A glutamate lying among histidines marked the heart of this site, an arrangement typical of the catalytic center of a zinc peptidase. It belonged to a peptidase M10 metallopeptidase domain-containing protein from Actinomadura, the target for a 79-residue minibinder.

The target sequence: MGTPRTKAAVRSVRPAKRNAFAKLGAALSAIAAAATLQALAPAAHADNWGSTVCGGDPRNCVSLANNGVHAVYLDGSFGNPVTYDIPGLDDAVRWALANVYTPTDMTAYVDQADPYPDVRMADYDWGELNGVVGWVQCPATHTGAGGNRAAGTGWCRGQHLRFNAYYYWHYFGVYDTVAQQRQIACHETGHTVGLRHRSTLNSCMHTYAGVGAASTLDAHDQGHVNGHY

The starting binder: MIQQPFNNHKIVPLNSAEVEGGRVTLKLEVAPDYMDKVVEVAKDLAEAEVEGKYLILRMPEDKVEENIDKINAFLLSQQ

Predicted starting complex, target first:
């Protein structure tokens, strides 16, 4: 019976562990290369994640969203006058939700029919206001039963996003540009989902408008969002 | 919140940062009566070049926020 004696013995000359060990040697070289590539990614050492205590200055508010589905109502009222419908700002919010936040583990969109949005946006002219271009506020009653305004883990629903129309109208070529409106929309939306400021220009979470920071999140800030939602 | 970097209308950022090799170039439009004051503080913080009404600053990317804050603090101290 010339049944090929070579069938099993030749193919399994090395135990799976030795073959796995030899392949682990090559995989260790590939893992070292992958670790090198991962080490070249922006370091996530600065923790710019988690809610802040909003009680002192509501303009410094950062809140978690209550879940990964994030609906925004444009041109809403908060009991203050709603005086403007500025197409550039509305377009920038739509852009940020679709192109910055929905590619994360979140689903973010404008929903003008939602009576209980995660975020209501309003434009108003507050004048120069010490350079404040936009901010977020969580009304004290909007933290829900599972909500907590404690730093780090507090969430808010029905957040107020404010754009200071003064800068849109009075700084032509700076804050009325697509790039700046997109940075501002990306930045303030980030405060509604738990992102704090960054010092890098590679994230829209950079502290300042007008200095050419990105209109998107970097991998570090995306990692925060994906890690939570 | 997001702020413009300077809390008066005498310095207008032009949203013109160019990032190369971890360095940032900022272009600022500065009112004529403020240029000497801004240059005085900025020269200690960054490479500074004046081109007419524009101030060009070059600095490490991780110094942008700090240097803006220092320029602001200096200008406030002059009021």
């Amino acid at each position: 019976m010339g049944t090929p004696r070579t069938k099993a013995a030749v193919r399994s000359v090395r135990p799976a562990k030795r073959n796995a060990f030899a392949k682990l040697g090559a995989a260790l070289s590939a893992i070292a290369a992958a670790a090198t590539l991962q080490a070249l990614a922006p370091a996530a050492h600065a923790d710019n994640w988690g809610s802040t205590v909003c009680g002192g200055d509501p303009r410094n508010c950062v809140s978690l969203a209550n879940n990964g589905v994030h609906a925004v109502y444009l041109d809403g009222s908060f009991g203050n006058p709603v005086t403007y419908d500025i197409p550039g700002l509305d377009d920038a919010v739509r852009w940020a939700l679709a192109n910055v936040y929905t590619p994360t583990d979140m689903t973010a969109y404008v929903d003008q029919a939602d009576p209980y949005p995660d975020v209501r946006m309003a434009d108003y002219d507050w004048g120069e206001l010490n350079g404040v271009v936009g901010w977020v506020q969580c009304p004290a009653t909007h933290t829900g039963a599972g909500g907590n305004r404690a730093a780090g883990t507090g969430w808010c629903r029905g957040q107020h996003l404010r754009f200071n129309a003064y800068y849109y109208w009075h700084y032509f070529g700076v804050y009325d540009t697509v790039a700046q409106q997109r940075q501002i929309a990306c930045h303030e939306t980030g405060h509604t989902v738990g992102l704090r400021h960054r010092s890098t220009l590679n994230s829209c979470m950079h502290t300042y408008a007008g200095v050419g920071a990105a209109s998107t999140l970097d991998a570090h800030d995306q990692g925060h969002v994906n890690g939570h939602y | 919140m997001i702020q413009q970097p300077f809390n008066n209308h005498k310095i207008v950022p032009l949203n013109s940062a160019e990032v190369e090799g971890g360095r940032v170039t900022l272009k600022l439009e500065v009112a004529p009566d403020y240029m000497d004051k801004v240059v005085e503080v900025a020269k200690d913080l960054a490479e500074a070049e004046v081109e007419g009404k524009y101030l060009i600053l070059r600095m490490p990317e991780d110094k942008v926020e700090e240097n803006i804050d220092k320029i602001n603090a200096f200008l406030l101290s002059q009021q």

Every structure and binding outcome here was computed, and none was measured.

In the starting model, the binder's N-terminal loop ran through the site, with the backbone of its I2 hydrogen-bonded to that glutamate, the target's E188. The binder's first two strands and second helix met the surrounding surface, including the target loop bearing Y208 and V211. Each design was made from the current lead, initially this starting binder.

The variant with P to M at position 5 was predicted to perform far worse against the target than the current lead. The proline had rested against the target's Y208 and V211, and with methionine the binder could not be placed reliably. Proline's ring restricts the backbone, so it may have held the N-terminal loop in a shape that suited this surface.

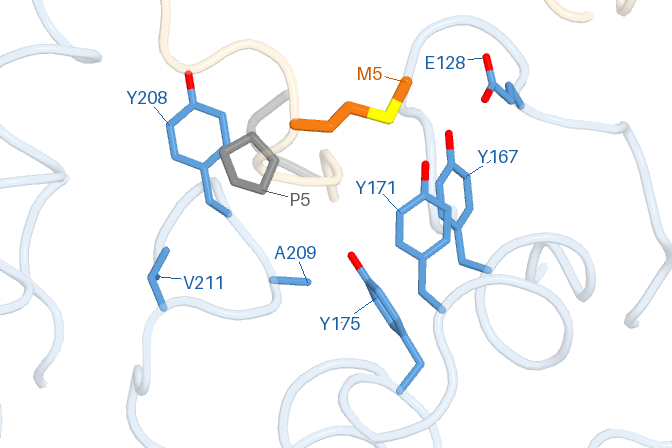
P to M at position 5, with the old side chain in gray, the new one in orange, and target residues including Y208 and V211 in blue. Throughout, dashed lines are the polar contacts of just the one model drawn; only those that persist from model to model count as bonds in the text.

For the binder carrying I to T at position 2, the modelled association was strongly disfavored relative to the current lead. Isoleucine had nestled among the target's V133, G134, I184, H187, Y208 and A209, whereas threonine gave no dependable complex. Threonine is also branched but is smaller and polar, probably a poor match for this largely nonpolar pocket.

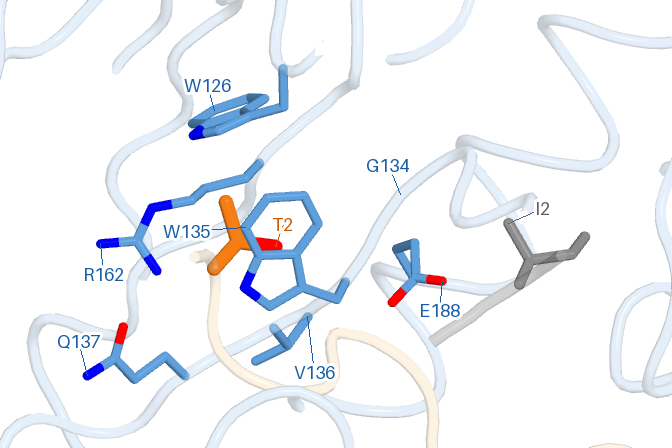
I to T at position 2, overlaid on the earlier pose near target G134, W135 and E188.

The design with L to H at position 26 was dropped, with far worse predicted binding. Leucine, on the binder's second strand, had touched the target's V211. Histidine left the binding arrangement uncertain, perhaps because a polar ring disturbed that greasy contact or the binder's own packing.

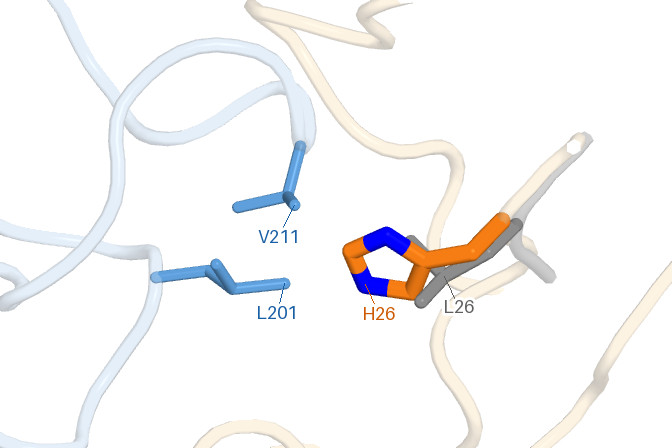
L to H at position 26, overlaid on the earlier pose beside target L201 and V211.

Combining I to M at position 2 with E to F at position 65 was severely detrimental to computed binding. The binder's E65, on its second helix, had hydrogen-bonded to the target's T207, which a phenylalanine side chain cannot do, while methionine put a more flexible chain in place of the pocket's isoleucine. No convincing complex emerged, and either mutation could have been responsible.

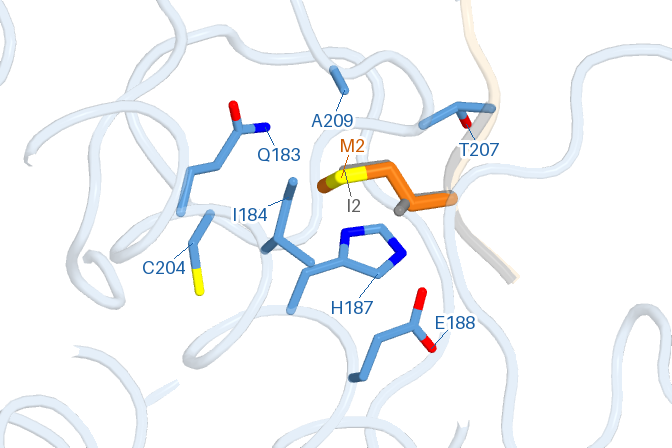
I to M at position 2, with target I184, H187 and E188.

I to D at position 2, together with H to Y at position 9, was predicted to reduce affinity sharply. The binder's H9 had only grazed the target's E128 and Y171, and the variant had no trustworthy placement. Burying a charge where isoleucine had been seemed the likelier problem, though the mutations were not separated.

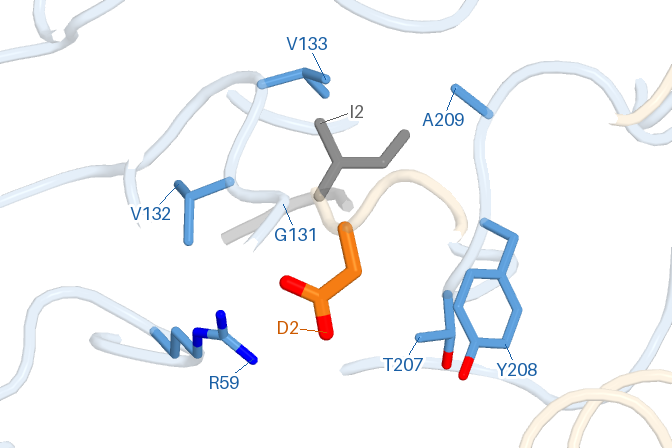
I to D at position 2, with target V133, Y208 and A209.

A to K at position 17 yielded a much looser binder in the prediction. Both residues, on the binder's first strand, lay against the target's G212. Elsewhere, some packing was gained, but hydrogen bonds from binder Q3 to target N130 and from binder E61 to target T200 disappeared. The long, charged lysine may have shifted the binder, although its own contact did not explain the loss.

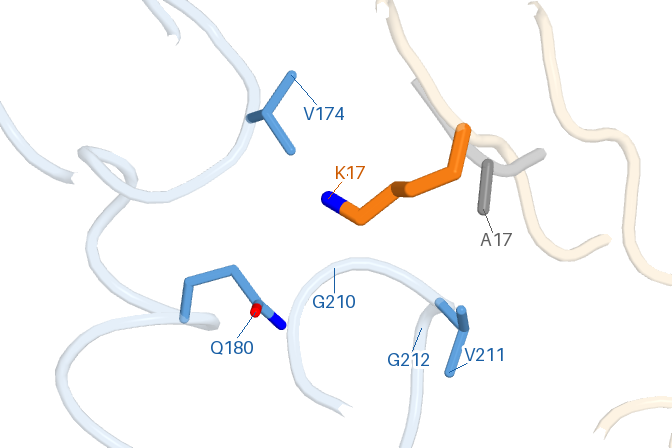
A to K at position 17 near target Q180 and G212, with the old binder overlaid on the new pose.

The variant with V to I at position 12 was predicted to perform on par with the current lead. Either side chain leaned on the target's Y171 from the first strand, so the extra carbon apparently added little. Valine stayed.

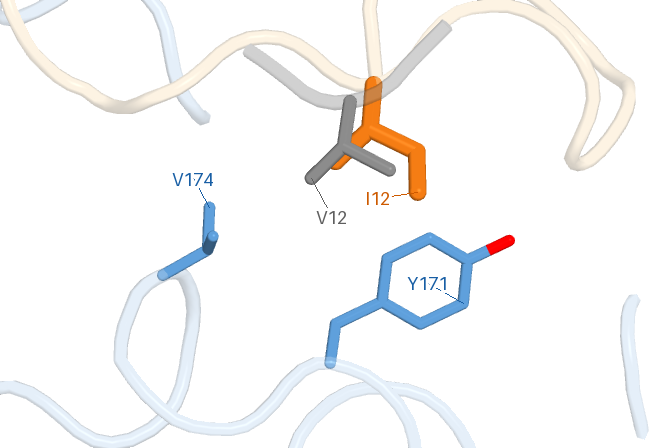
V to I at position 12, with target Y171 and V174.

With P to R at position 13, the modelled association was strongly favored, and this design became the current lead. Proline had sat against the target's G210, whereas arginine lay against the target's Y171 and hydrogen-bonded to the backbone of neighboring H170. Arginine suits such a spot because its long chain can cover an aromatic ring while its tip donates hydrogen bonds.

Other contacts moved too. The binder's L14, A17 and V19 picked up the target's G210, V211 and G212, respectively, while its V12, V24 and E61 let go of the target's Y171, L201 and T200. Removing proline may therefore also have helped the first strand settle differently.

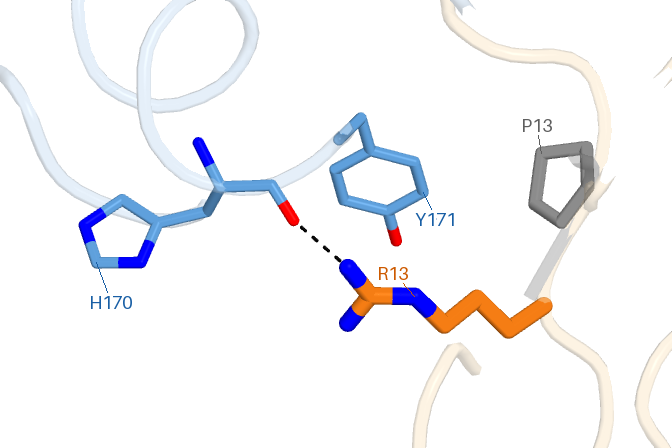
P to R at position 13 beside target H170 and Y171, with the old binder overlaid on the new pose.

The design with H to E at position 9 and E to D at position 40 was a keeper, with better predicted binding, and became the current lead. In the preceding lead, the binder's H9 had hydrogen-bonded to the target's E128. Glutamate bonded to the target's Y171 instead, despite sitting near the negative charge of E128. Position 40, on the binder's first helix, made no consistent target contact with either residue. The new bond may have outweighed the repulsion, but neither mutation could be credited alone.

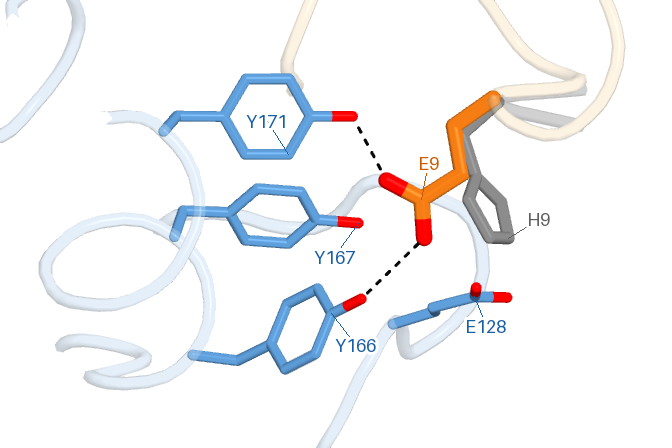
H to E at position 9, with target E128 and Y171.

For predicted binding, M to R at position 1 was neutral and was not kept. Arginine retained methionine's contacts with the target's R59, N60, V132 and W135, along with backbone hydrogen bonds to its H187, H191 and H197. Added hydrogen bonds from the arginine to target N60 and from binder Q4 to target Y171 brought no clear benefit.

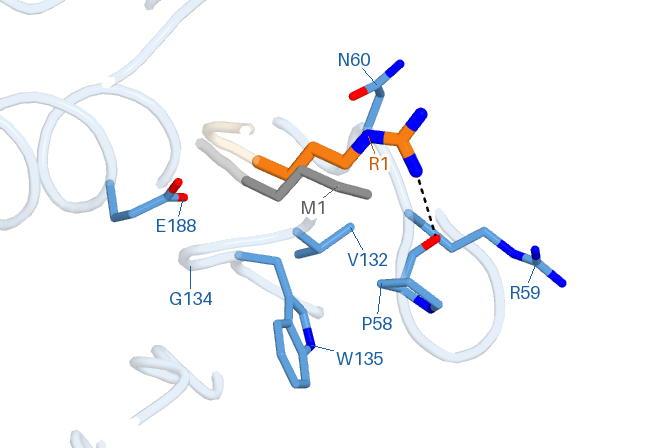
M to R at position 1 near target R59, N60 and W135, with the old binder overlaid on the new pose.

M to E at position 1 was predicted to preserve affinity. Glutamate lost touch with the target's R59 and N60 but kept its V132 and W135 as neighbors, and the backbone bonds to the histidines held. Tolerance of both charges suggested that the backbone mattered more here than the side chain. Methionine remained.

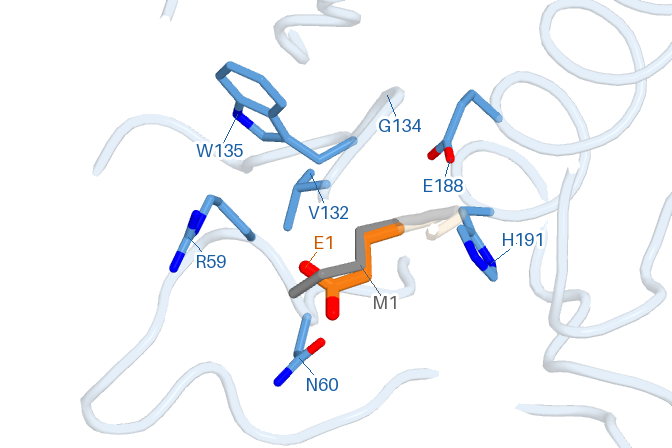
M to E at position 1, with target V132, W135 and H191.

Q to P at position 4 yielded a binder computed to be equivalent to the current lead, which stayed unchanged. Proline, lacking an amide hydrogen, gave up glutamine's backbone bond to the target's G131, but still pressed against that residue, Y167 and Y175, and also reached V133. The binder's Q3 lost its hold on target N130 and V132. Extra packing or a stiffer loop may have offset these losses.

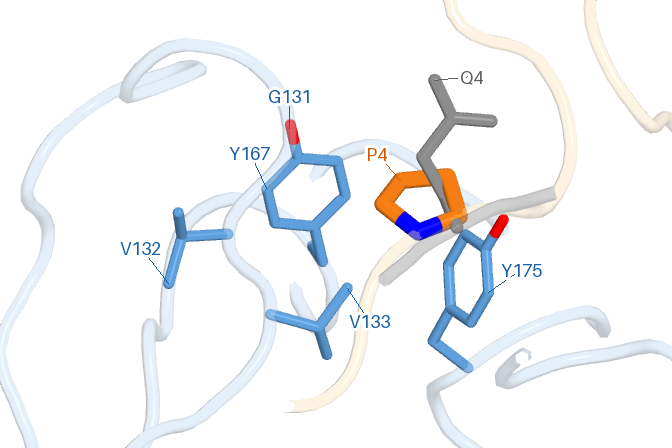
Q to P at position 4 near target G131, Y167 and Y175, with the old binder overlaid on the new pose.

The variant with I to F at position 2 and E to G at position 65 was predicted to perform worse than the current lead. Phenylalanine kept the backbone hydrogen bonds in the pocket, but traded packing against the target's V133 and G134 for Q183 and T207. Glycine lost the glutamate's hydrogen bonds to the target's S199 and T207 and merely brushed H206 and Y208. An oversized ring, the missing bonds or a less stable helix could each have contributed.

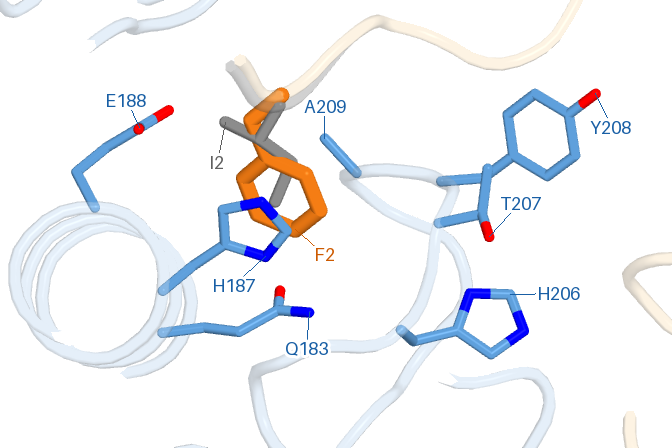
I to F at position 2, with target Q183, H187 and T207.

For the binder carrying R to P at position 13 and S to Q at position 16, the modelled association was heavily disfavored. Arginine's contacts with the target's H170 and Y171 gave way to an unresolved binding arrangement, while the binder's S16 had had no lasting contact to lose. This fitted arginine's earlier benefit, but the starting binder had found a pose with proline here, so glutamine or the other carried mutations may also have mattered.

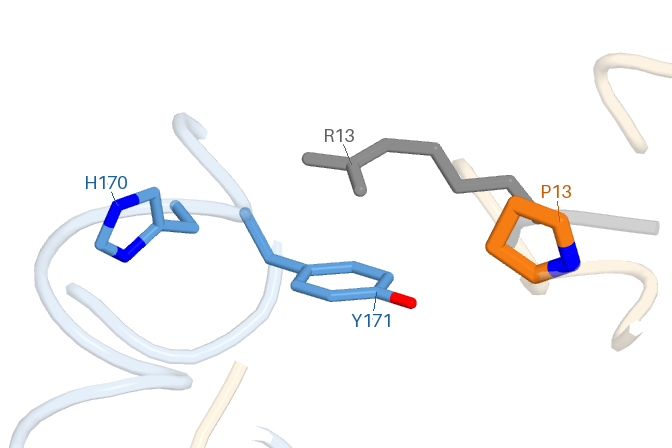
R to P at position 13, overlaid on the earlier pose beside target H170 and Y171.

The design with P to I at position 5 was dropped, as it was expected to bind far worse. Proline had again been seated on the target's Y208 and V211, and isoleucine, like methionine, left no reliable complex. Nonpolar bulk alone apparently could not replace the ring.

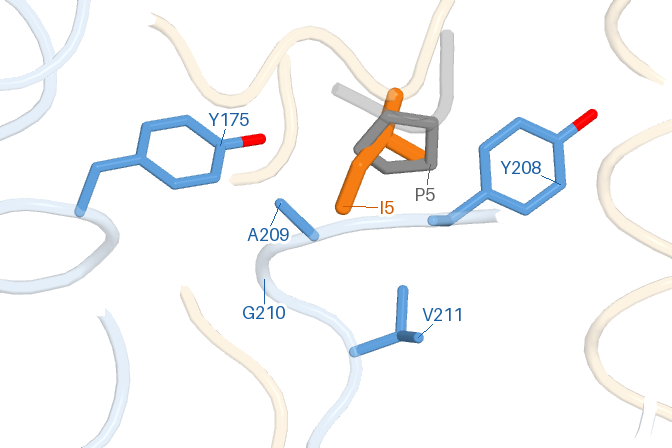
P to I at position 5, overlaid on the earlier pose near target Y208 and V211.

Pairing E to S at position 61 with I to L at position 68 was neutral for computed binding. On the binder's second helix, serine still met the target's L201 and leucine still met its Y208, suggesting some latitude in these contacts. Neither mutation was carried forward.

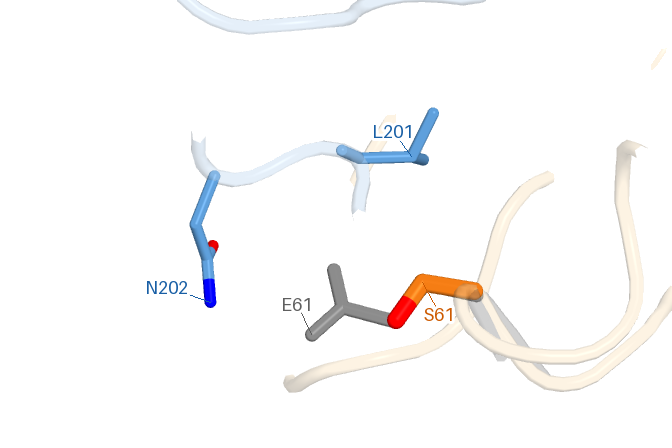
E to S at position 61, with target L201 and N202.

The best design overall carried P to R at position 13, H to E at position 9 and E to D at position 40. It was predicted to bind far better than the starting binder, with a confidently modelled interface.

Its sequence: MIQQPFNNEKIVRLNSAEVEGGRVTLKLEVAPDYMDKVVDVAKDLAEAEVEGKYLILRMPEDKVEENIDKINAFLLSQQ

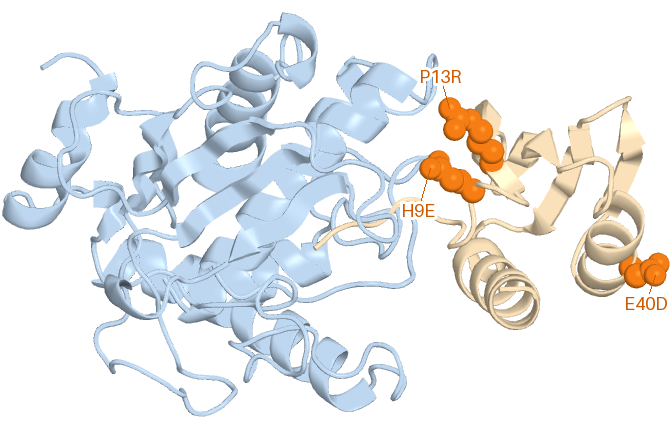
The whole final complex, with the target in pale blue, the binder in pale orange and the side chains that differ from the start as orange spheres.

The predictions favored a binder whose N-terminal backbone hydrogen-bonded along the target's V133 and G134 and to E188 and the nearby histidines. That loop did best with isoleucine at position 2 to fill the pocket and proline at position 5 against the target's Y208 and V211. Further along, the models favored arginine at position 13 to reach the target's H170 and Y171, a small alanine at 17, a nonpolar leucine at 26, and glutamate at 9 paired with aspartate at 40. Glutamate at 65 seemed worth keeping for its bonds to the target's S199 and T207, although it was never changed alone.

Binder positions 1, 4, 12, 61 and 68 tolerated the mutations tried. The changes to avoid, by these predictions, were a polar side chain at position 2, replacing the proline at 5, a long charged residue at 17 and a polar ring at 26.